Nanobody substitutions at a surface site on a bacterial glutaredoxin

A tryptophan on a helix, flanked by acidic side chains, was the landmark of the site studied on this bacterial glutaredoxin. Nearby lay a histidine-threonine-valine loop and a stretch carrying a cysteine and a phenylalanine. The binder was a nanobody (VHH). All structures and changes in binding came from computer predictions, and none was measured in the lab.

Target sequence: MDDAPGDAVPVVMYATGGCVFCLLARRLLKKKGVAFQEIRVDRDPEQWDVMEARSGRHTVPQVFAGERHLGGYSDLAALDRAGELDAALGLSRPGG

Starting nanobody: QVQLVESGGGLVQPGGSLRLSCAASGFTLSDYENTWVRQAPGKGPEWIADISGGSTTIRDDSTKGRFTISRDNAKNTLYLQMTSLKPEDTALYYCTAIGPPEDDPGEIRRYRGPGTQVTVSS

The predicted pose of the binder on its target:
Amino acid sequence: MDDAPGDAVPVVMYATGGCVFCLLARRLLKKKGVAFQEIRVDRDPEQWDVMEARSGRHTVPQVFAGERHLGGYSDLAALDRAGELDAALGLSRPGG
Amino acid sequence: QVQLVESGGGLVQPGGSLRLSCAASGFTLSDYENTWVRQAPGKGPEWIADISGGSTTIRDDSTKGRFTISRDNAKNTLYLQMTSLKPEDTALYYCTAIGPPEDDPGEIRRYRGPGTQVTVSS
């Protein structure tokens, strides 16, 4: 089931403390005004395993919108440059 | 080629001792956070101990005073010294190294070994 445009989707970021791209990804999500949950894999080894299984990746950050894997910071930045990040996060477009 | 390989597991009687080793190749352990994790059958993984920047932490109260983490930088090898072993210590023990990869240092990557089995039984 695809989310309709403008519906809020749960956004989750897997991260550690002291991670440069986690900081940049966090800043980008905050700039977009999206509510997101941050899961600290450096506090819970099970969450490292969950993140790797969900994403197929072995690095943080990794960001999900619902079940859709958006990727790490470089992937988010690329979506943003292409004007596609708002839609991927399920945000309503301003001035609609 | 980054690789972590554990050894030193096996069958041991209650009250016994074992020393687990984790040999790293392709990177320098002291540049990363190093951990020991165990996973008993039917249970989630459990951080036991870690060493970062030369400082050590025992995370699990049940192993405090019995398990010691250390590292030999010249051999690029992490150790877990286990004493006063109990049946509840039976688990797969593996090491991890966590830190920025060379190719993309803005990220944090986890390397993990395949583990070594410790079985504590009479």

Residues were numbered sequentially along each chain, without an antibody numbering scheme. In the starting model, the nanobody's CDR3 made backbone hydrogen bonds from Gly106, Ile108 and Arg110 to the backbone of target Phe21, Val60 and His58, respectively. Framework residues Pro45 and Trp47 rested against the target segment from Asp42 to Glu46.

The first trial made the substitution R109I in CDR3, where the arginine lay against target His58 and Thr59. Predicted binding was stronger, and the variant became the current lead. Isoleucine touched the same two residues, while binder Ile108 gained a contact with target Trp48. A side chain branched at its beta carbon may suit the extended backbone between two hydrogen-bonded neighbors.

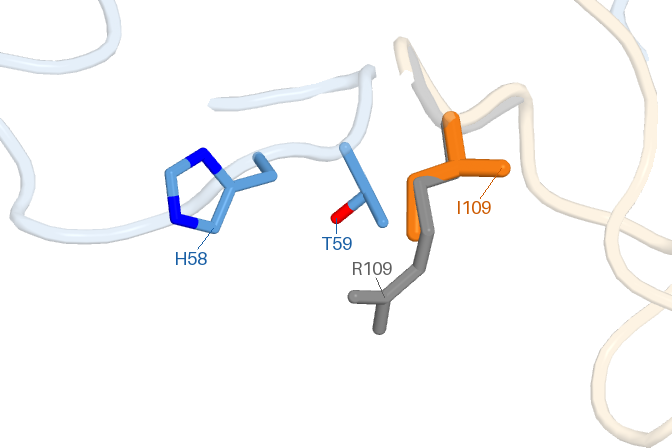
R109I beside target His58 and Thr59, with the old side chain in gray, the new one in orange and target residues in blue. Dashes in these pictures mark polar contacts in a single prediction; the text counts only contacts that most of the models share.

Next came I108E. Besides its backbone bond to target Val60, this isoleucine packed against Cys19, Trp48 and Val60. The calculation strongly disfavored the change. No reliable pose emerged, probably because a carboxylate is costly to bury among largely nonpolar groups.

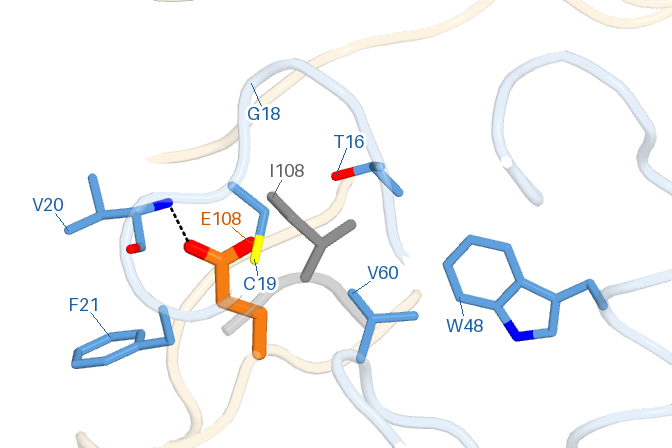
I108E among target residues including Cys19, Trp48 and Val60.

I108T put a smaller, polar side chain in place of the same isoleucine, facing target Cys19, Trp48 and Val60. The modelled interface deteriorated. Threonine kept both the hydrogen bond and the packing with Val60 but lost the other two contacts, suggesting that beta branching without enough nonpolar bulk was insufficient.

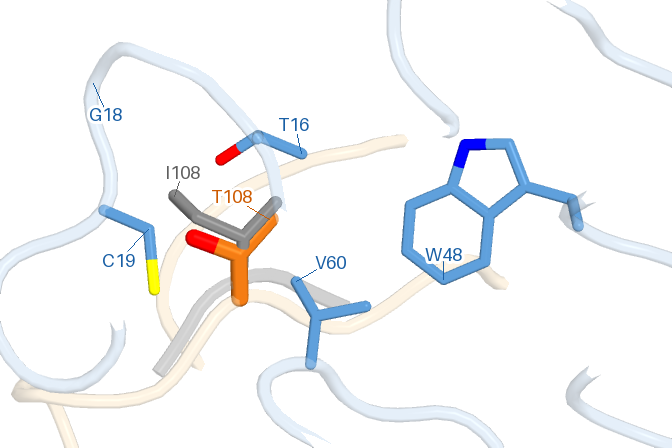
I108T with target Thr16, Gly18, Cys19, Trp48 and Val60.

R110A shortened a CDR3 arginine that lay on target Trp48, formed salt bridges with Asp49 and Glu52, and bonded through its backbone to His58. By the model, this variant was far less likely to bind. It could not be placed with confidence, presumably because a methyl group can neither pair with the acids nor cover much of the indole ring.

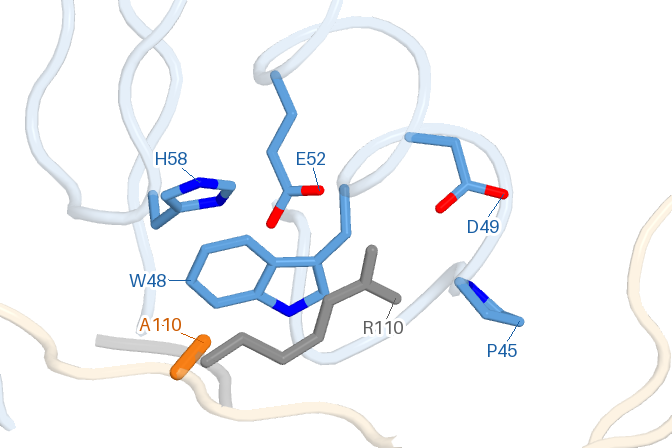
R110A laid onto the earlier design's pose, near target Trp48, Asp49, Glu52 and His58.

In I109L, the isoleucine touching target His58 and Thr59 was exchanged for its isomer. Predicted binding was much weaker. Leucine touched the same pair, so the contacts did not explain the result. Moving the branch one carbon outward may have made the extended backbone less favorable.

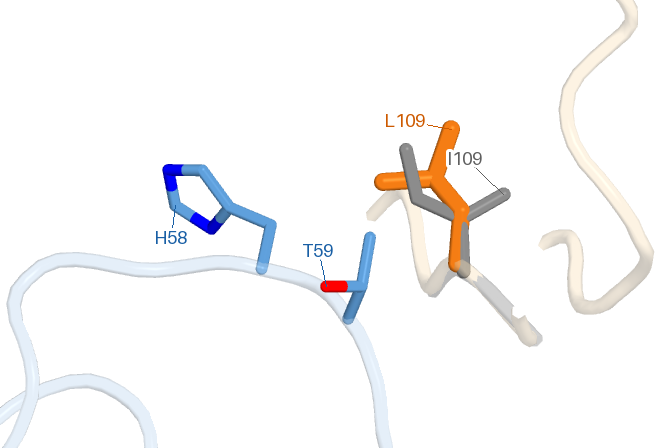
I109L next to target His58 and Thr59.

The CDR3 glutamate replaced in E107Y had rested against target Phe21 and Thr59 without forming a salt bridge to the target. The substitution was expected to hurt badly, and the model settled on no dependable complex. An aromatic ring might seem a natural partner for phenylalanine, but it may have been too bulky here, or the lost charge may have mattered to the loop.

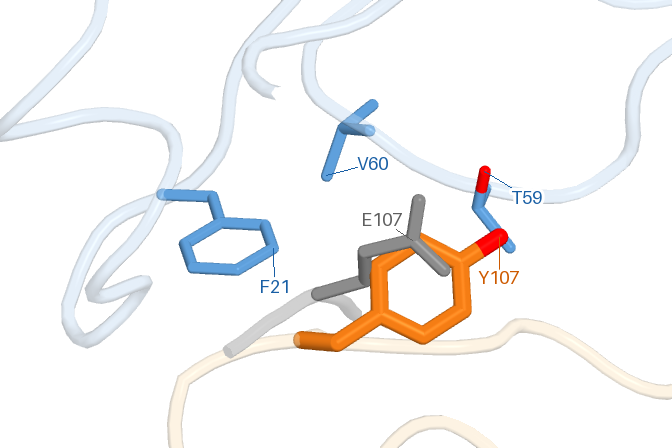
E107Y superimposed on the earlier design's pose, with target Phe21, Thr59 and Val60.

I108L altered the shape, but not the size, of the side chain contacting target Cys19, Trp48 and Val60. It was disfavored by the calculation. Leucine kept the backbone bond and the Cys19 contact and reached Thr16, but no longer packed against Trp48 or Val60. Its branching apparently directed the bulk to a less useful place.

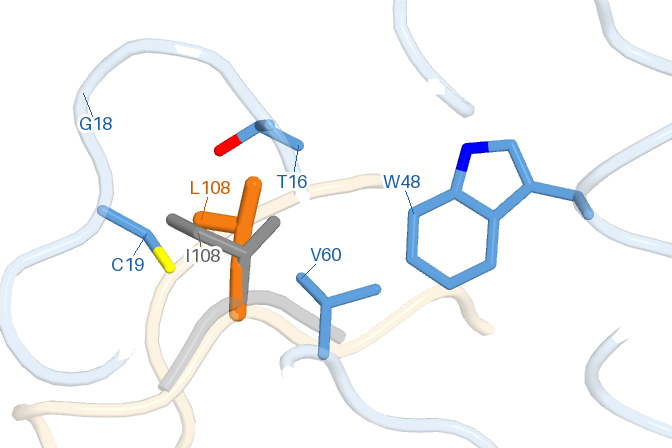
I108L amid target Thr16, Gly18, Cys19, Trp48 and Val60.

R110W put an aromatic side chain in place of the arginine that lay across target Trp48, paired with Asp49 and Glu52, and bonded to His58. The modelled interface deteriorated severely, leaving the nanobody's position uncertain. Tryptophan offers a broad surface but no positive charge, and that surface apparently could not make up for the salt bridges.

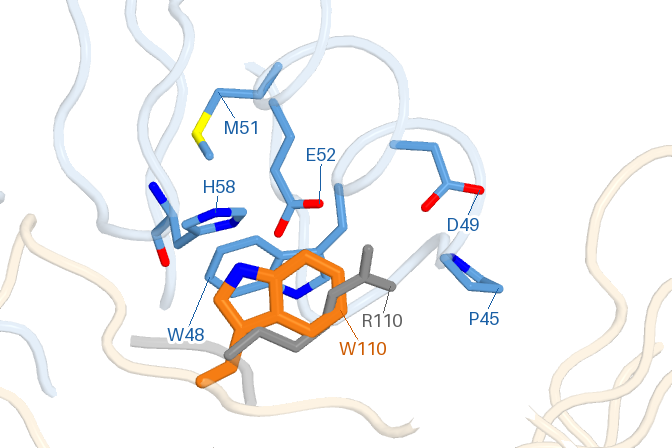
R110W laid onto the earlier design's pose, beside target Trp48, Asp49, Glu52 and His58.

D104N neutralized a CDR3 aspartate that had no consistent contact with the target. The modelled interface improved, and the substitution joined R109I in the current lead. Asparagine only grazed target Phe21, too little to explain the gain. Removing a charge from an acidic stretch of the loop may have eased repulsion within it.

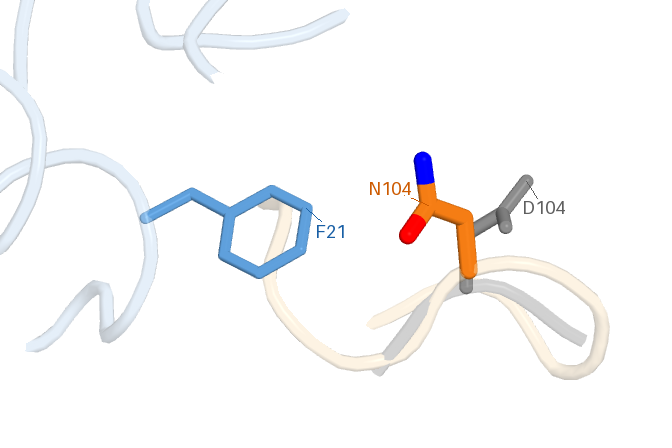
D104N near target Phe21.

On this new background, R110H placed an imidazole where arginine had engaged target Trp48, Asp49, Glu52 and His58. Predicted binding fell sharply, and the complex had no well-defined arrangement. Histidine is shorter and mostly neutral, so it probably could not sustain the salt bridges.

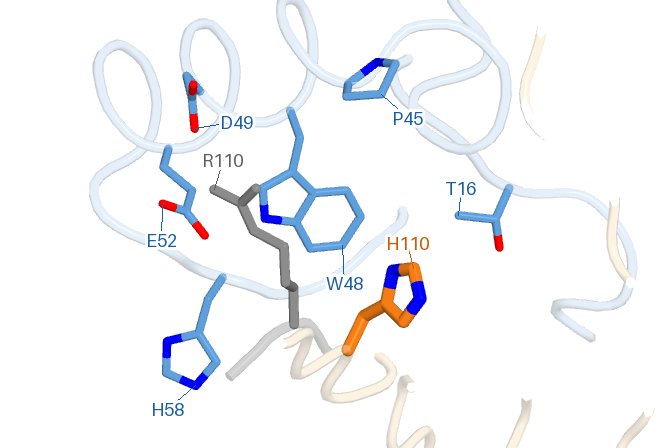
R110H with target residues including Trp48, Asp49, Glu52 and His58.

T57R introduced a long, positive side chain in CDR2, where the threonine had made no lasting contact with the target. The calculation favored it, and it was added to the current lead. The new arginine lay against target Arg43, despite their like charges. Elsewhere, binder Val37, Ile98 and Ile108 picked up contacts with target Pro45, Trp48 and Thr16, respectively, while binder Trp47 lost touch with target Asp42 and binder Ile108 with target Trp48. Arginines can stack, and binder Asp50, which paired with target Arg43, may have offset the repulsion. The gain could also have come from the wider shift in packing.

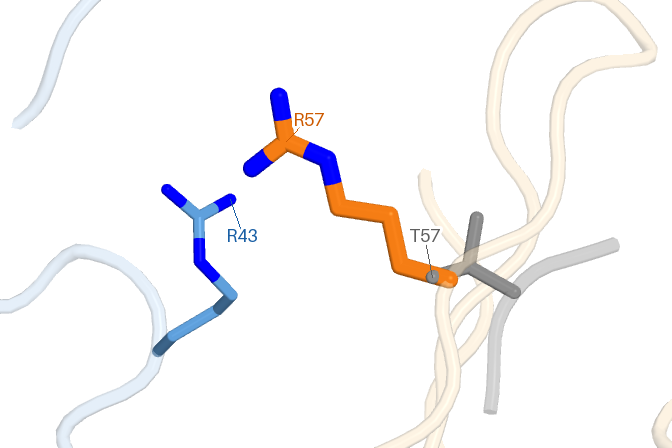
T57R beside target Arg43.

In R110M, a flexible, uncharged chain replaced the arginine that contacted target Trp48 and His58 and bridged to Asp49 and Glu52. The model judged the variant far less likely to bind and found no convincing placement for it. Methionine resembles the nonpolar stem of arginine, so the result again pointed to a need for the charged tip.

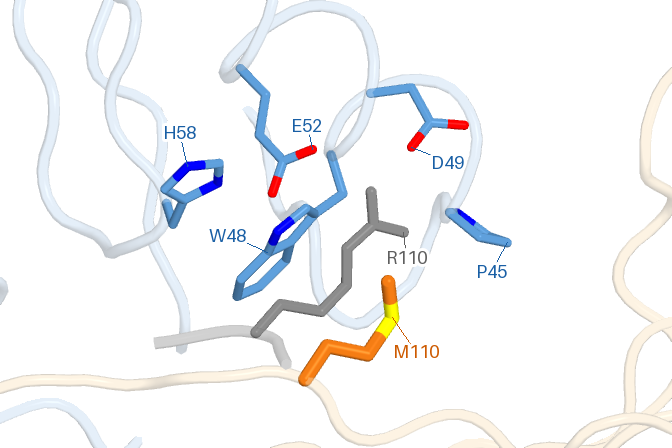
R110M near target Pro45, Trp48, Asp49, Glu52 and His58.

D50E lengthened a CDR2 acid that formed a salt bridge with target Arg43. Predicted binding was essentially unchanged, and the current lead kept its aspartate. Glutamate made the same salt bridge, suggesting that the pair was flexible enough to absorb an extra methylene group.

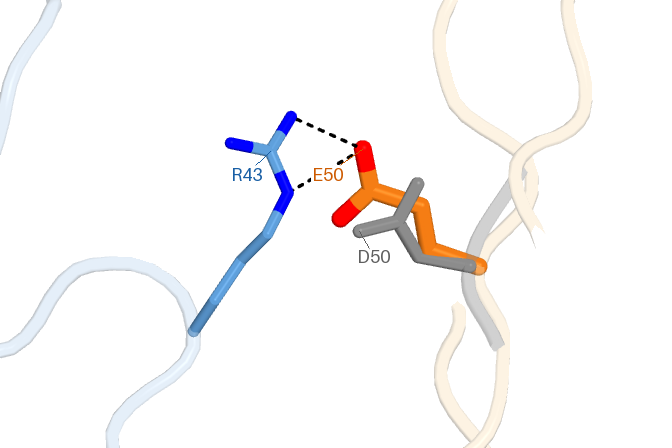
D50E next to target Arg43.

I108M put an unbranched side chain in place of the isoleucine, which by then touched target Thr16, Cys19 and Val60. This substitution was expected to hurt. Methionine retained the backbone bond and the packing with Cys19 and Val60 but lost Thr16. Its greater flexibility may also have made it costlier to hold in place.

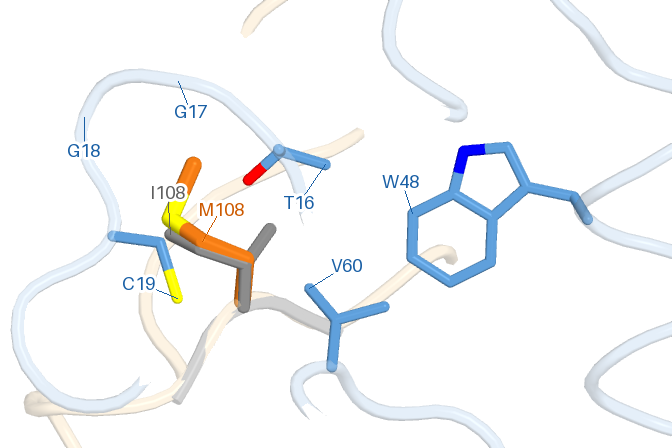
I108M among target residues including Thr16, Cys19, Trp48 and Val60.

I108L was then tried with Asn104 and Arg57 present in the binder, and with the isoleucine resting on target Thr16, Cys19 and Val60. Predicted binding was weaker, as it had been before. Leucine kept Thr16, Cys19 and the backbone bond but again gave up the packing against Val60, which suggested a poor match of shape on both backgrounds.

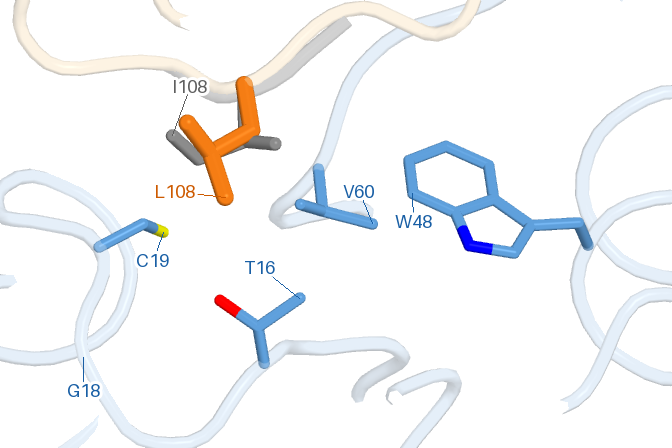
I108L with target Thr16, Gly18, Cys19, Trp48 and Val60.

I109L was also repeated on the current lead, where the isoleucine still lay against target His58 and Thr59. The calculation disfavored it, though less heavily than earlier. The contacts were again unchanged and offered no explanation, leaving a preference for beta branching as a plausible reason.

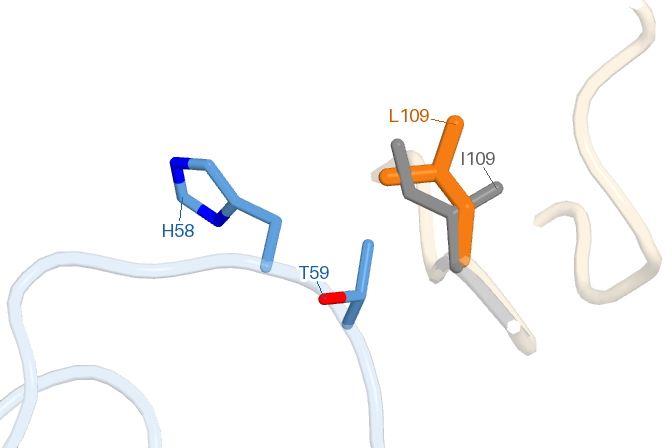
I109L alongside target His58 and Thr59.

The best design overall carried T57R, D104N and R109I. Its predicted binding was far stronger than that of the starting nanobody, and its interface was modelled with confidence.

Final nanobody: QVQLVESGGGLVQPGGSLRLSCAASGFTLSDYENTWVRQAPGKGPEWIADISGGSTRIRDDSTKGRFTISRDNAKNTLYLQMTSLKPEDTALYYCTAIGPPEDNPGEIIRYRGPGTQVTVSS

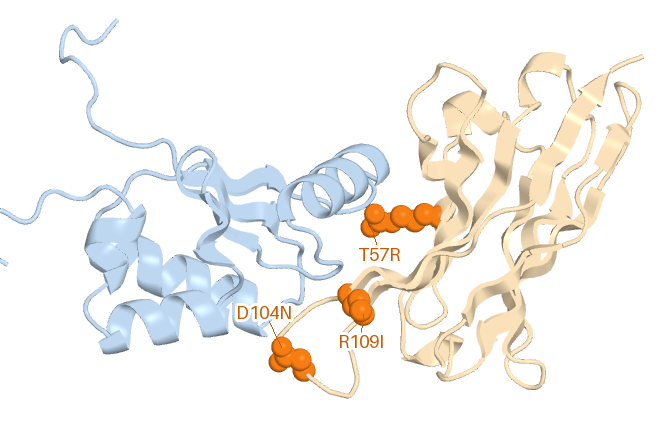
The final complex, with the target in pale blue, the nanobody in pale orange and the side chains changed by T57R, D104N and R109I as orange spheres.

For this target, the predictions favored a CDR3 that bonded to the backbone of target Phe21, Val60 and His58. Binder position 110 called for arginine, lying on target Trp48 and pairing with Asp49 and Glu52. Isoleucine was preferred at 108, against target Cys19 and Val60, and at 109, against target His58 and Thr59. Around this core, the model favored neutral asparagine over aspartate at 104 and arginine at 57 beside target Arg43, and it accepted either acid at 50. The changes to avoid, by the calculation, were uncharged replacements for binder Arg110, acidic, small polar or differently shaped side chains at 108, leucine at 109, and tyrosine in place of binder Glu107.